# Side-chain swaps in a nanobody against a Desulfosporinus SiaC family protein

The starting design is a 115-residue nanobody (VHH) that sits against its target using all three CDR loops and part of its framework. The target is a SiaC family regulatory phosphoprotein domain-containing protein from Desulfosporosinus. All structures and binding outcomes here are computed predictions, not measurements.

Target sequence: MERLFIKESKSTPLVDFDSDKGLLVLKGQSYPEDPFAFFKPIIEWVKEYLASNPKTVSLEFTLTYINTSSSKCIMMLLDILEESFDKGLTIDLKWFCNEENEYEQECAQEFQEDYTFPFEIVLV

Starting binder sequence: EVQLVESGGGLVQTGDSLRLSCAASGSITGINVEAWFRQAPGKQRELVARVKKDGTTHYADFAKVRFTISRDTAKQTVYLQMSSLRPEDTAVYYCAVYNNTEAYWGQGTQVTVSS

Predicted starting complex, target first:
Amino acid sequence: MERLFIKESKSTPLVDFDSDKGLLVLKGQSYPEDPFAFFKPIIEWVKEYLASNPKTVSLEFTLTYINTSSSKCIMMLLDILEESFDKGLTIDLKWFCNEENEYEQECAQEFQEDYTFPFEIVLV
Amino acid sequence: EVQLVESGGGLVQTGDSLRLSCAASGSITGINVEAWFRQAPGKQRELVARVKKDGTTHYADFAKVRFTISRDTAKQTVYLQMSSLRPEDTAVYYCAVYNNTEAYWGQGTQVTVSS
Repeated sequence: MERLFIKESKSTPLVDFDSDKGLLVLKGQSYPEDPFAFFKPIIEWVKEYLASNPKTVSLEFTLTYINTSSSKCIMMLLDILEESFDKGLTIDLKWFCNEENEYEQECAQEFQEDYTFPFEIVLV
Repeated sequence: EVQLVESGGGLVQTGDSLRLSCAASGSITGINVEAWFRQAPGKQRELVARVKKDGTTHYADFAKVRFTISRDTAKQTVYLQMSSLRPEDTAVYYCAVYNNTEAYWGQGTQVTVSS
């Protein structure tokens, strides 16, 4: 597939989804004015990528702030990954959090609790 | 280290029931999911059912009506009750116990359903 690259802005994260590497990166903050418009192409890309039946997928999230509507969209994305994990996909997610920032850590932990696939919180 | 031993598999006929058992040796205190997966010839391994430490269960669509996962915490044993078996249920069934960072798997038990 073509790489999905979206440049970071003040209110939206960097998106770097590379099917050749099997690496999906989200980095930055997320509070877009229209969260479904921002996340729709991201979720559609992931659905198409997983339909190609990759052997392994790695994800790296570094999300310093996420508003409620972005959190719902990220949950939609992670729900798709959980379904693929249940069907045999090898997945690992590393969620990077500043070790001195309790908000980032608590946020990542709330997502982690909802899913059963490999999901590591990495303190940096 | 945790070791898992599955039992209860075998050759049965369409419509039969089987109960699979998986006993864990060693402590599973840090584990929050106990699950059954299956792998049919030529297919990828797929979830059949899981139960989380809080008792929440999840079933694959093919298993929702016909299969029940349960556990005996005192014996560290998880069960899969399979009813109304069909030839497409023929697979090696694997027990797994895991959390987000570690997983332990059994060697599998064969279930073969003849028509």

Numbering is sequential along each chain and follows no antibody scheme. In the binder's framework, Arg45 and Leu47 form backbone hydrogen bonds with target Gly88 and Asp86. In CDR2, Arg50 makes salt bridges to target Glu82 and Asp86, and Lys52 bonds to the backbone of target Glu113. Val33 of CDR1 rests on target Thr116.

In CDR3, Tyr98 lies against target Phe85 and Thr116. Binder Asn100 touches target Gln112 and Phe119, hydrogen-bonds to the backbone of target Tyr115 and Phe117, and pairs its own backbone with that of Phe119.

## 1. Asn99→Thr and Asn100→Val

The variant with Asn99→Thr and Asn100→Val is predicted to engage the target far less strongly than the running best, which is the starting design. It has no reliable pose, so its contacts cannot be read. Valine cannot make the side-chain hydrogen bonds of binder Asn100, which may matter, but either CDR3 swap could be responsible. Neither is kept.

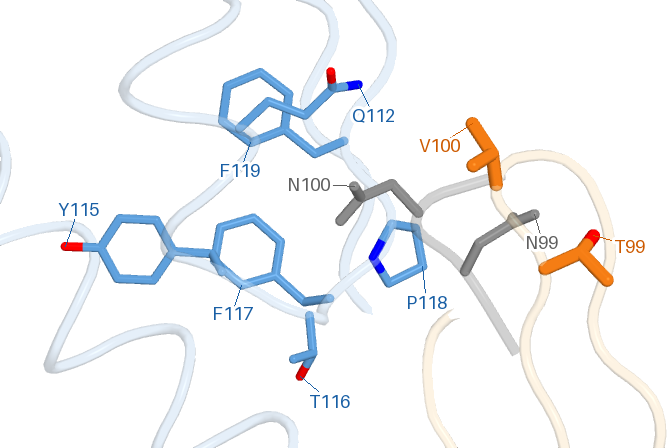
Asn100→Val and Asn99→Thr laid onto the earlier design's pose, with old side chains in gray, new ones in orange, and target Gln112 and Tyr115 through Phe119 in blue. Throughout, dashed lines are the polar contacts of just the one model drawn; the text goes by what most predictions agree on, which may be fewer bonds.

## 2. Arg50→Gly and Asn100→Glu

Applied to this binder, Arg50→Gly with Asn100→Glu is predicted to be highly detrimental to binding. The variant cannot be placed on the target with confidence. Glycine removes the side chain that pairs with target Glu82 and Asp86, while glutamate adds length and negative charge near an acidic surface. Both are plausible costs, and both swaps are dropped.

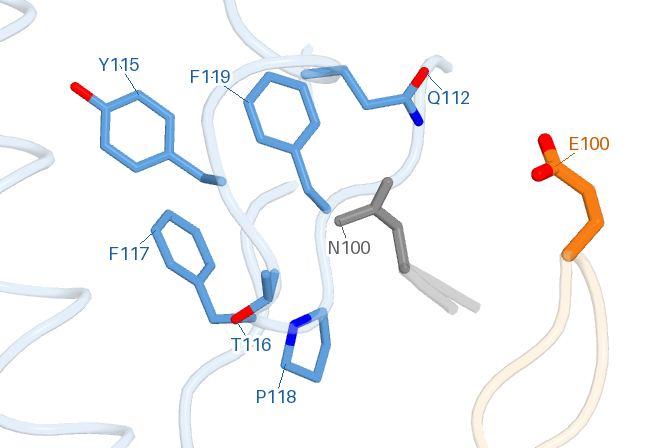
Asn100→Glu laid onto the earlier design's pose, beside target Gln112 and Tyr115 through Phe119.

## 3. Lys52→Thr and Asn100→Asp

The computed binding verdict on Lys52→Thr with Asn100→Asp is much worsened, and no dependable pose emerges. Threonine is probably too short to reach the backbone of target Glu113 as lysine does, and the pair makes the binder more negative. The effects of the two swaps cannot be separated, and the starting design stays.

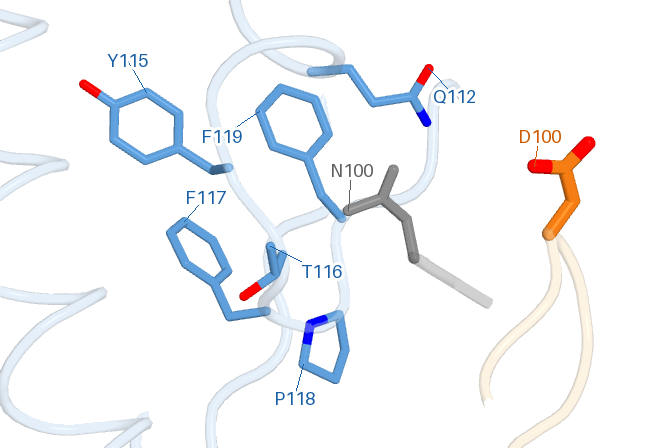
Asn100→Asp superimposed on the earlier design's pose, with target Gln112 and Tyr115 through Phe119.

## 4. His58→Tyr and Tyr98→Leu

With His58→Tyr and Tyr98→Leu on the binder, modelled binding is down against the running best. Position 58 in CDR2 only grazes target Asp86 with either side chain. Binder Leu98 keeps the contact with target Phe85 but gives up Thr116.

Nearby, binder Asn100 loses its bonds to target Tyr115 and Phe117 and its packing on Phe119, while binder Thr101 meets target Glu120. The changes cluster in CDR3, which suggests a role for position 98 without isolating it. The pair is discarded.

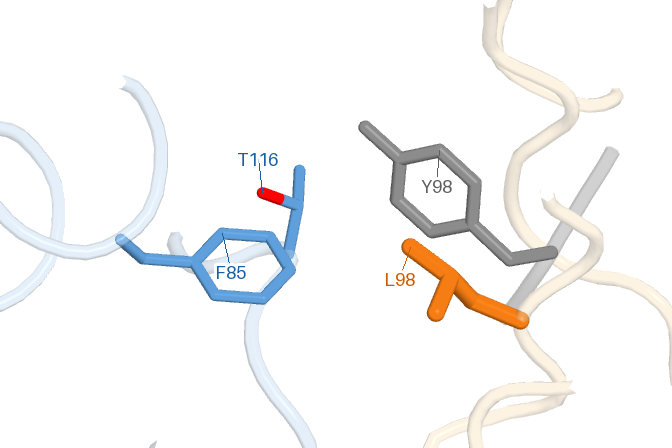
Tyr98→Leu with target Phe85 and Thr116.

## 5. Asn32→Val

Asn32→Val is a large predicted loss for binding and is not kept. This CDR1 asparagine has no steady contact with the target, yet the variant lacks a trustworthy pose. The contacts do not explain the result, though the asparagine may help shape its own loop.

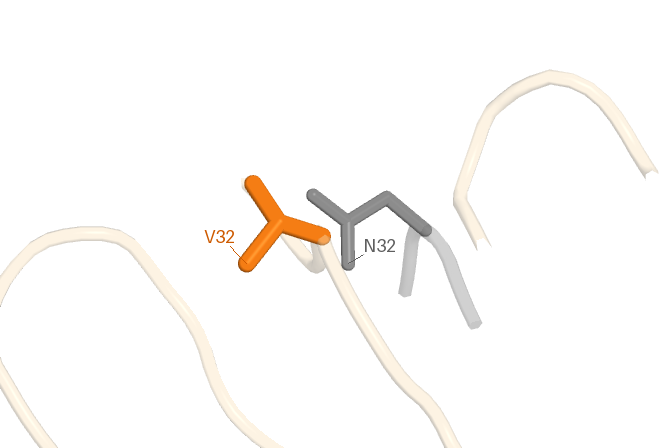
Asn32→Val, with no target residue close enough to be drawn.

## 6. Asn99→Thr

Predicted affinity for the Asn99→Thr variant goes down sharply. Binder Asn99 only brushes target Thr116, so direct contact does not account for the absence of a reliable pose. In the starting CDR3, this swap is enough for a large loss, which leaves the effect of Val100 in variant 1 unknown. The starting design remains the running best.

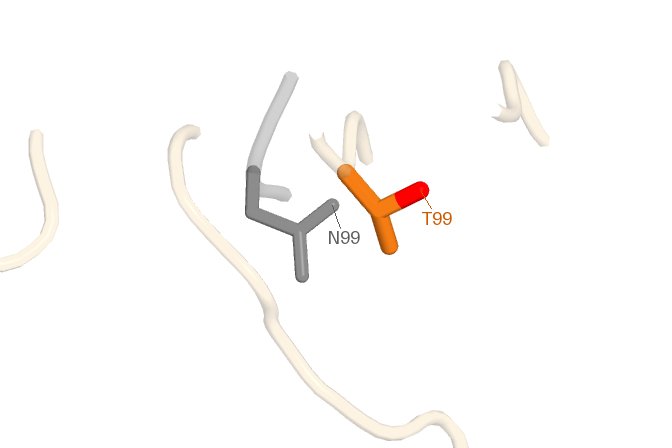
Asn99→Thr, with no target residue near enough to appear.

## 7. Arg50→Thr

The Arg50→Thr variant is predicted to engage the target less strongly than the running best. The salt bridges to target Glu82 and Asp86 disappear and the pose shifts, bringing binder Thr50 onto target Phe85. Binder Asn32 and Val33 now meet target Pro118, and binder Phe37 meets target Gly88.

In exchange, binder Val33 and Tyr98 leave target Thr116, and binder Lys52 loses its bond to target Glu113. Charge pairing with the acidic helix appears to hold the nanobody in register, and Arg50 is retained.

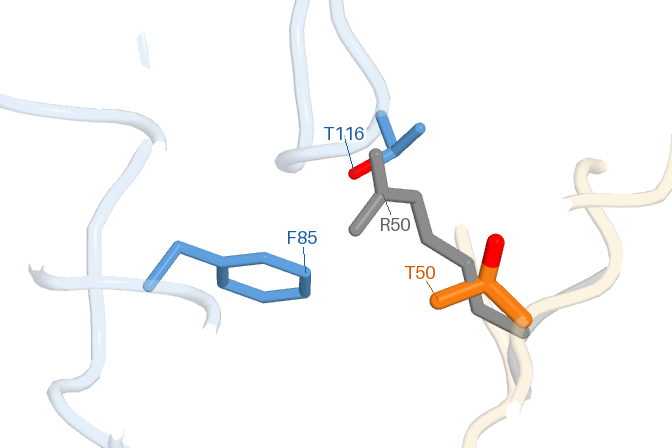
Arg50→Thr with the old binder laid onto the new pose, beside target Phe85 and Thr116.

## 8. Tyr98→Ile

Applied to this binder, Tyr98→Ile is predicted to be beneficial for binding, and the variant becomes the running best. Ile98 stays on target Phe85 and trades Thr116 for Pro118. A compact, branched hydrocarbon plausibly fits these nonpolar rings better than the long tyrosine does.

The neighbouring contacts also rearrange. Binder Asn100 gives up its bonds to target Tyr115 and Phe117 and its packing on Phe119, gaining a hydrogen bond to Gln112 and a backbone pairing with Glu120. Binder Thr101 also settles against target Glu120.

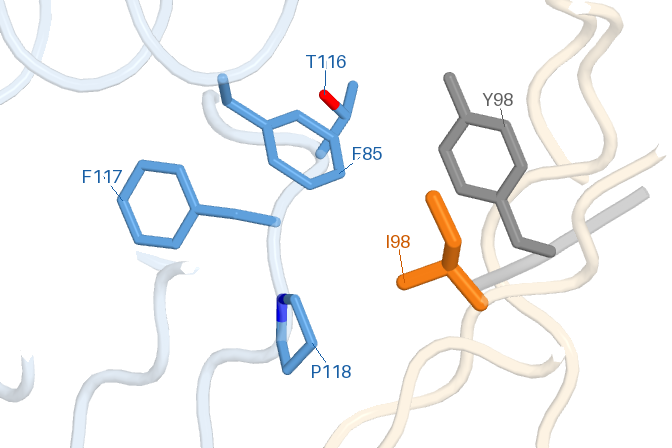
Tyr98→Ile with target Phe85, Thr116, Phe117 and Pro118.

## 9. Ile98→Leu

The computed verdict on Ile98→Leu is that binding worsens greatly. Leucine holds target Phe85 but misses Pro118. Binder Asn100 loses its backbone bond with target Glu120 and now rests against Gln112 without bonding to it. Since leucine and isoleucine are isomers, the likely cause is shape, with branching next to the backbone suiting this site. Ile98 stays.

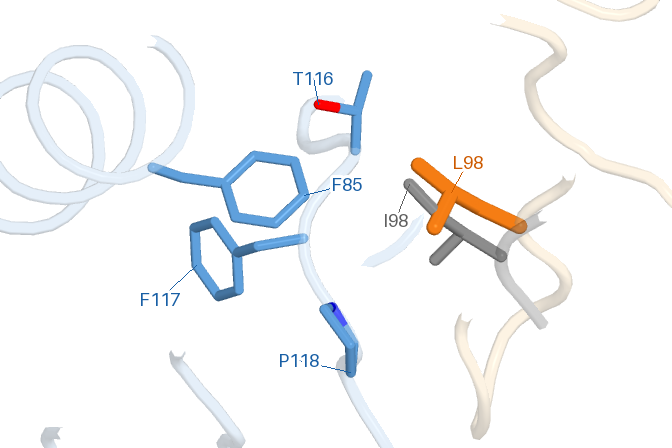
Ile98→Leu with target Phe85, Thr116, Phe117 and Pro118.

## 10. Asn100→Asp and Ala103→Met

With Asn100→Asp and Ala103→Met, predicted binding is up against the running best, and both swaps are carried forward. Binder Asp100 loses the hydrogen bond to target Gln112 but keeps its backbone pairing with the strand residues Phe119 and Glu120. Where binder Ala103 scarcely reaches target Pro118, methionine lies against Phe85.

The added nonpolar contact may supply the gain, although neither swap is isolated. Asp100 also appears in variant 3, so that loss does not reflect a general intolerance of aspartate here.

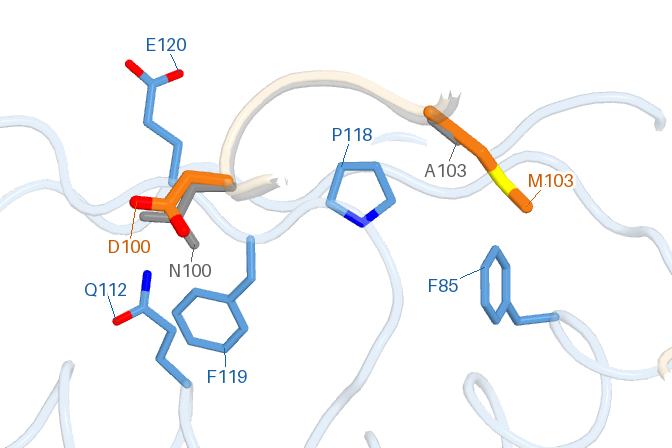
Asn100→Asp and Ala103→Met with target Phe85, Gln112, Pro118, Phe119 and Glu120.

## 11. Asp100→Leu

Asp100→Leu is a large loss for modelled binding and is dropped. Leu100 keeps the backbone bond with target Phe119 but loses the one with Glu120. A side chain can influence bonds it does not make itself, and a small polar residue may favor the loop shape that pairs with this strand.

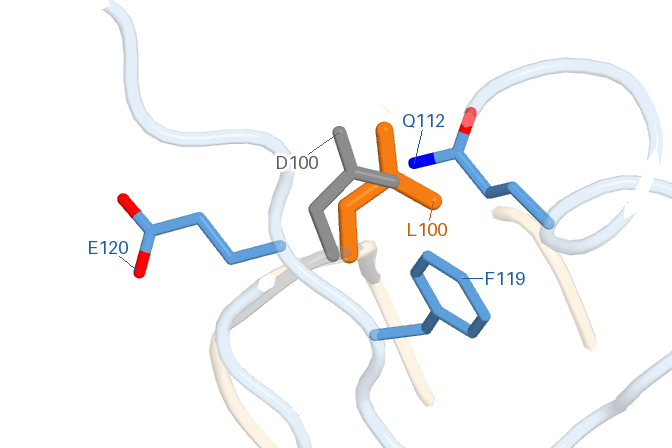
Asp100→Leu with target Gln112, Phe119 and Glu120.

## 12. Asn99→Thr and Met103→Val

Predicted affinity for the variant with Asn99→Thr and Met103→Val goes up, making it the running best. Binder Val103 contacts both target Phe85 and Pro118, where methionine meets only Phe85, and binder Ile98 gains target Phe117. Position 99 skims target Pro118 and Phe119 before and after.

Closer nonpolar packing is a reasonable explanation, but the credit cannot be divided. Thr99, very costly in variant 6, is accommodated here, so its effect seems to depend on the surrounding loop.

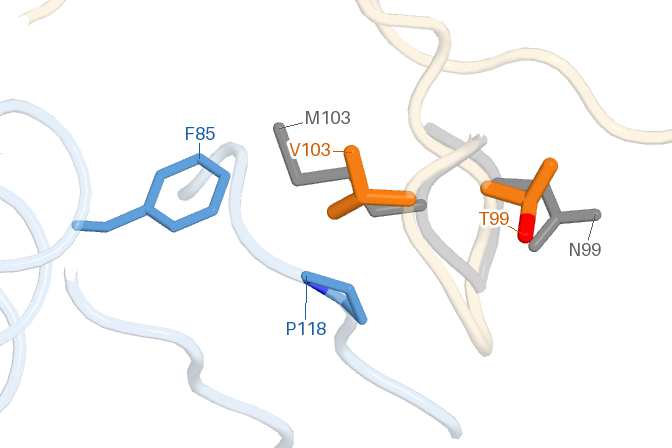
Met103→Val and Asn99→Thr with target Phe85 and Pro118.

## 13. Val33→Leu and Ile98→Val

The variant with Val33→Leu and Ile98→Val is expected to engage the target far less strongly than the running best. Binder Leu33 still rests on target Thr116. Binder Val98, one carbon smaller than isoleucine, keeps target Pro118 but loses Phe85 and Phe117, and binder Lys52 loses its bond to target Glu113. An underfilled site at 98 is a likely cause, though the bulkier Leu33 may contribute. Neither swap is kept.

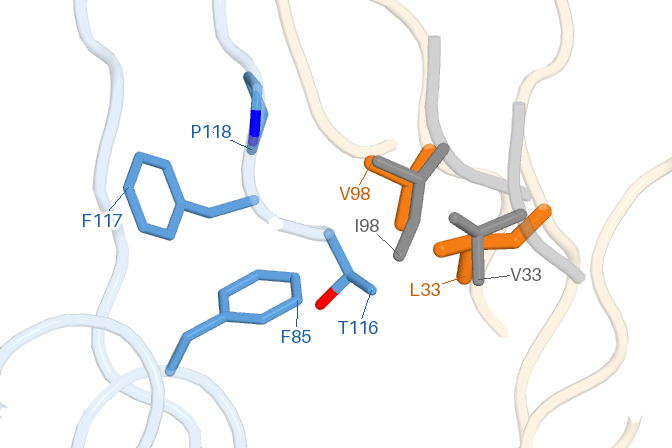
Ile98→Val and Val33→Leu with target Phe85, Thr116, Phe117 and Pro118.

## 14. Ile98→Gly

Applied to this binder, Ile98→Gly is predicted to be severely detrimental to binding, and no convincing pose remains. Glycine removes the side chain that spans target Phe85, Phe117 and Pro118, and it probably loosens CDR3 as well. The running best is unchanged.

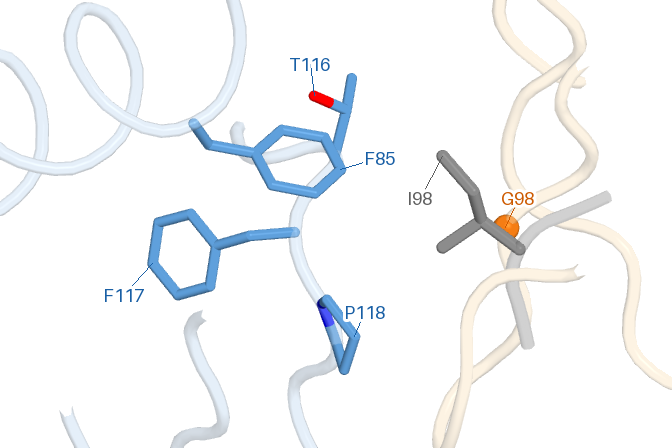
Ile98→Gly with target Phe85, Thr116, Phe117 and Pro118.

## 15. Ile98→Met and Thr99→Pro

The predicted verdict on Ile98→Met with Thr99→Pro is much weaker binding. Binder Met98 retains only target Phe85, losing Phe117 and Pro118, and binder Pro99 makes no lasting contact. Flexible methionine may fill the site poorly, while proline restricts the backbone and removes its amide hydrogen. Either could contribute, and both are discarded.

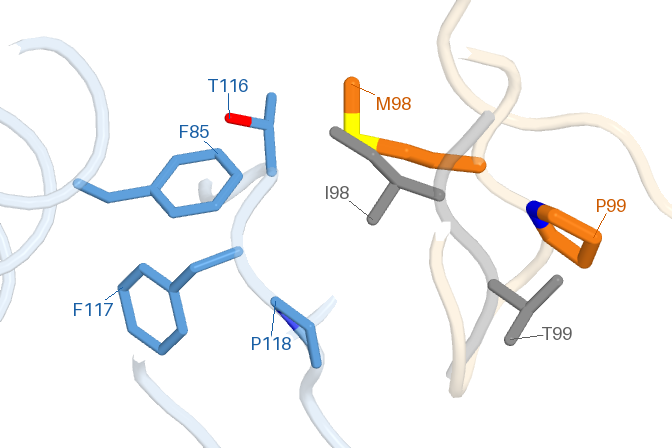
Ile98→Met and Thr99→Pro with target Phe85, Thr116, Phe117 and Pro118.

## 16. His58→Val and Asp100→Trp

With His58→Val and Asp100→Trp, computed binding is down against the running best, and the pair is not adopted. Binder Val58 loses a marginal contact with target Asp86. Binder Trp100 keeps the backbone bonds with target Phe119 and Glu120 and adds packing against Gln112. These contacts offer no clear reason for the decline.

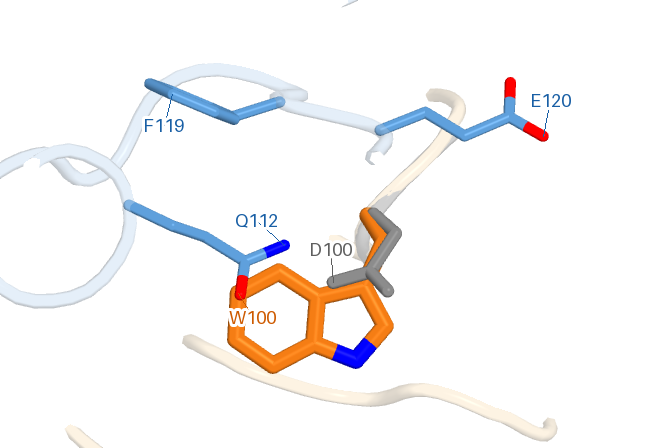
Asp100→Trp with target Gln112, Phe119 and Glu120.

## The resulting design

The best design overall is variant 12, which differs from the start by Tyr98→Ile, Asn99→Thr, Asn100→Asp and Ala103→Val, all in CDR3. It is predicted to bind far better than the starting design, and its interface is modelled with confidence.

Final binder sequence: EVQLVESGGGLVQTGDSLRLSCAASGSITGINVEAWFRQAPGKQRELVARVKKDGTTHYADFAKVRFTISRDTAKQTVYLQMSSLRPEDTAVYYCAVITDTEVYWGQGTQVTVSS

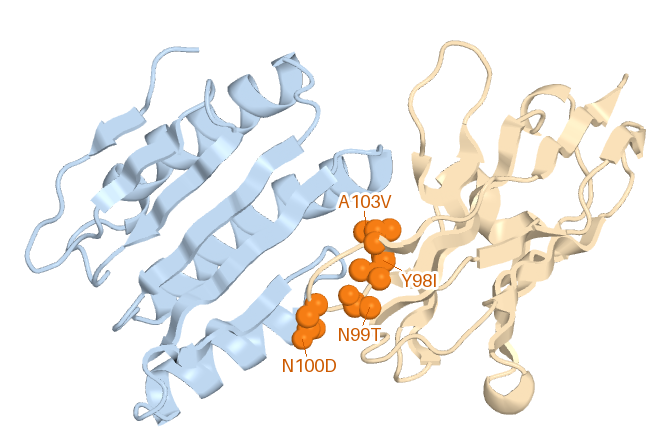
The whole final complex, with the target in pale blue, the binder in pale orange and the side chains that differ from the start as orange spheres.

## What the target wants from a binder

The predictions favor compact, branched nonpolar side chains on the patch formed by target Phe85, Phe117 and Pro118. Isoleucine is the best residue tried at binder position 98, with Val103 sharing the patch. At binder position 100 they favor a small polar residue, aspartate or asparagine, whose backbone pairs with target Phe119 and Glu120.

They also favor keeping binder Arg50 opposite the acidic target Glu82 and Asp86. The best design retains binder Lys52 on the backbone of target Glu113, binder Val33 on target Thr116, and the framework's backbone bonds to target Asp86 and Gly88.

The predictions argue against leucine or glycine at binder position 98, leucine at 100, threonine at 50 and valine at 32. Valine or methionine at 98 and tryptophan at 100 also look unfavorable, though each is seen only alongside another swap. Positions with little or no target contact, such as binder 32 and 99, are not necessarily free to change, and a swap that is costly in one version of CDR3 can be acceptable in another.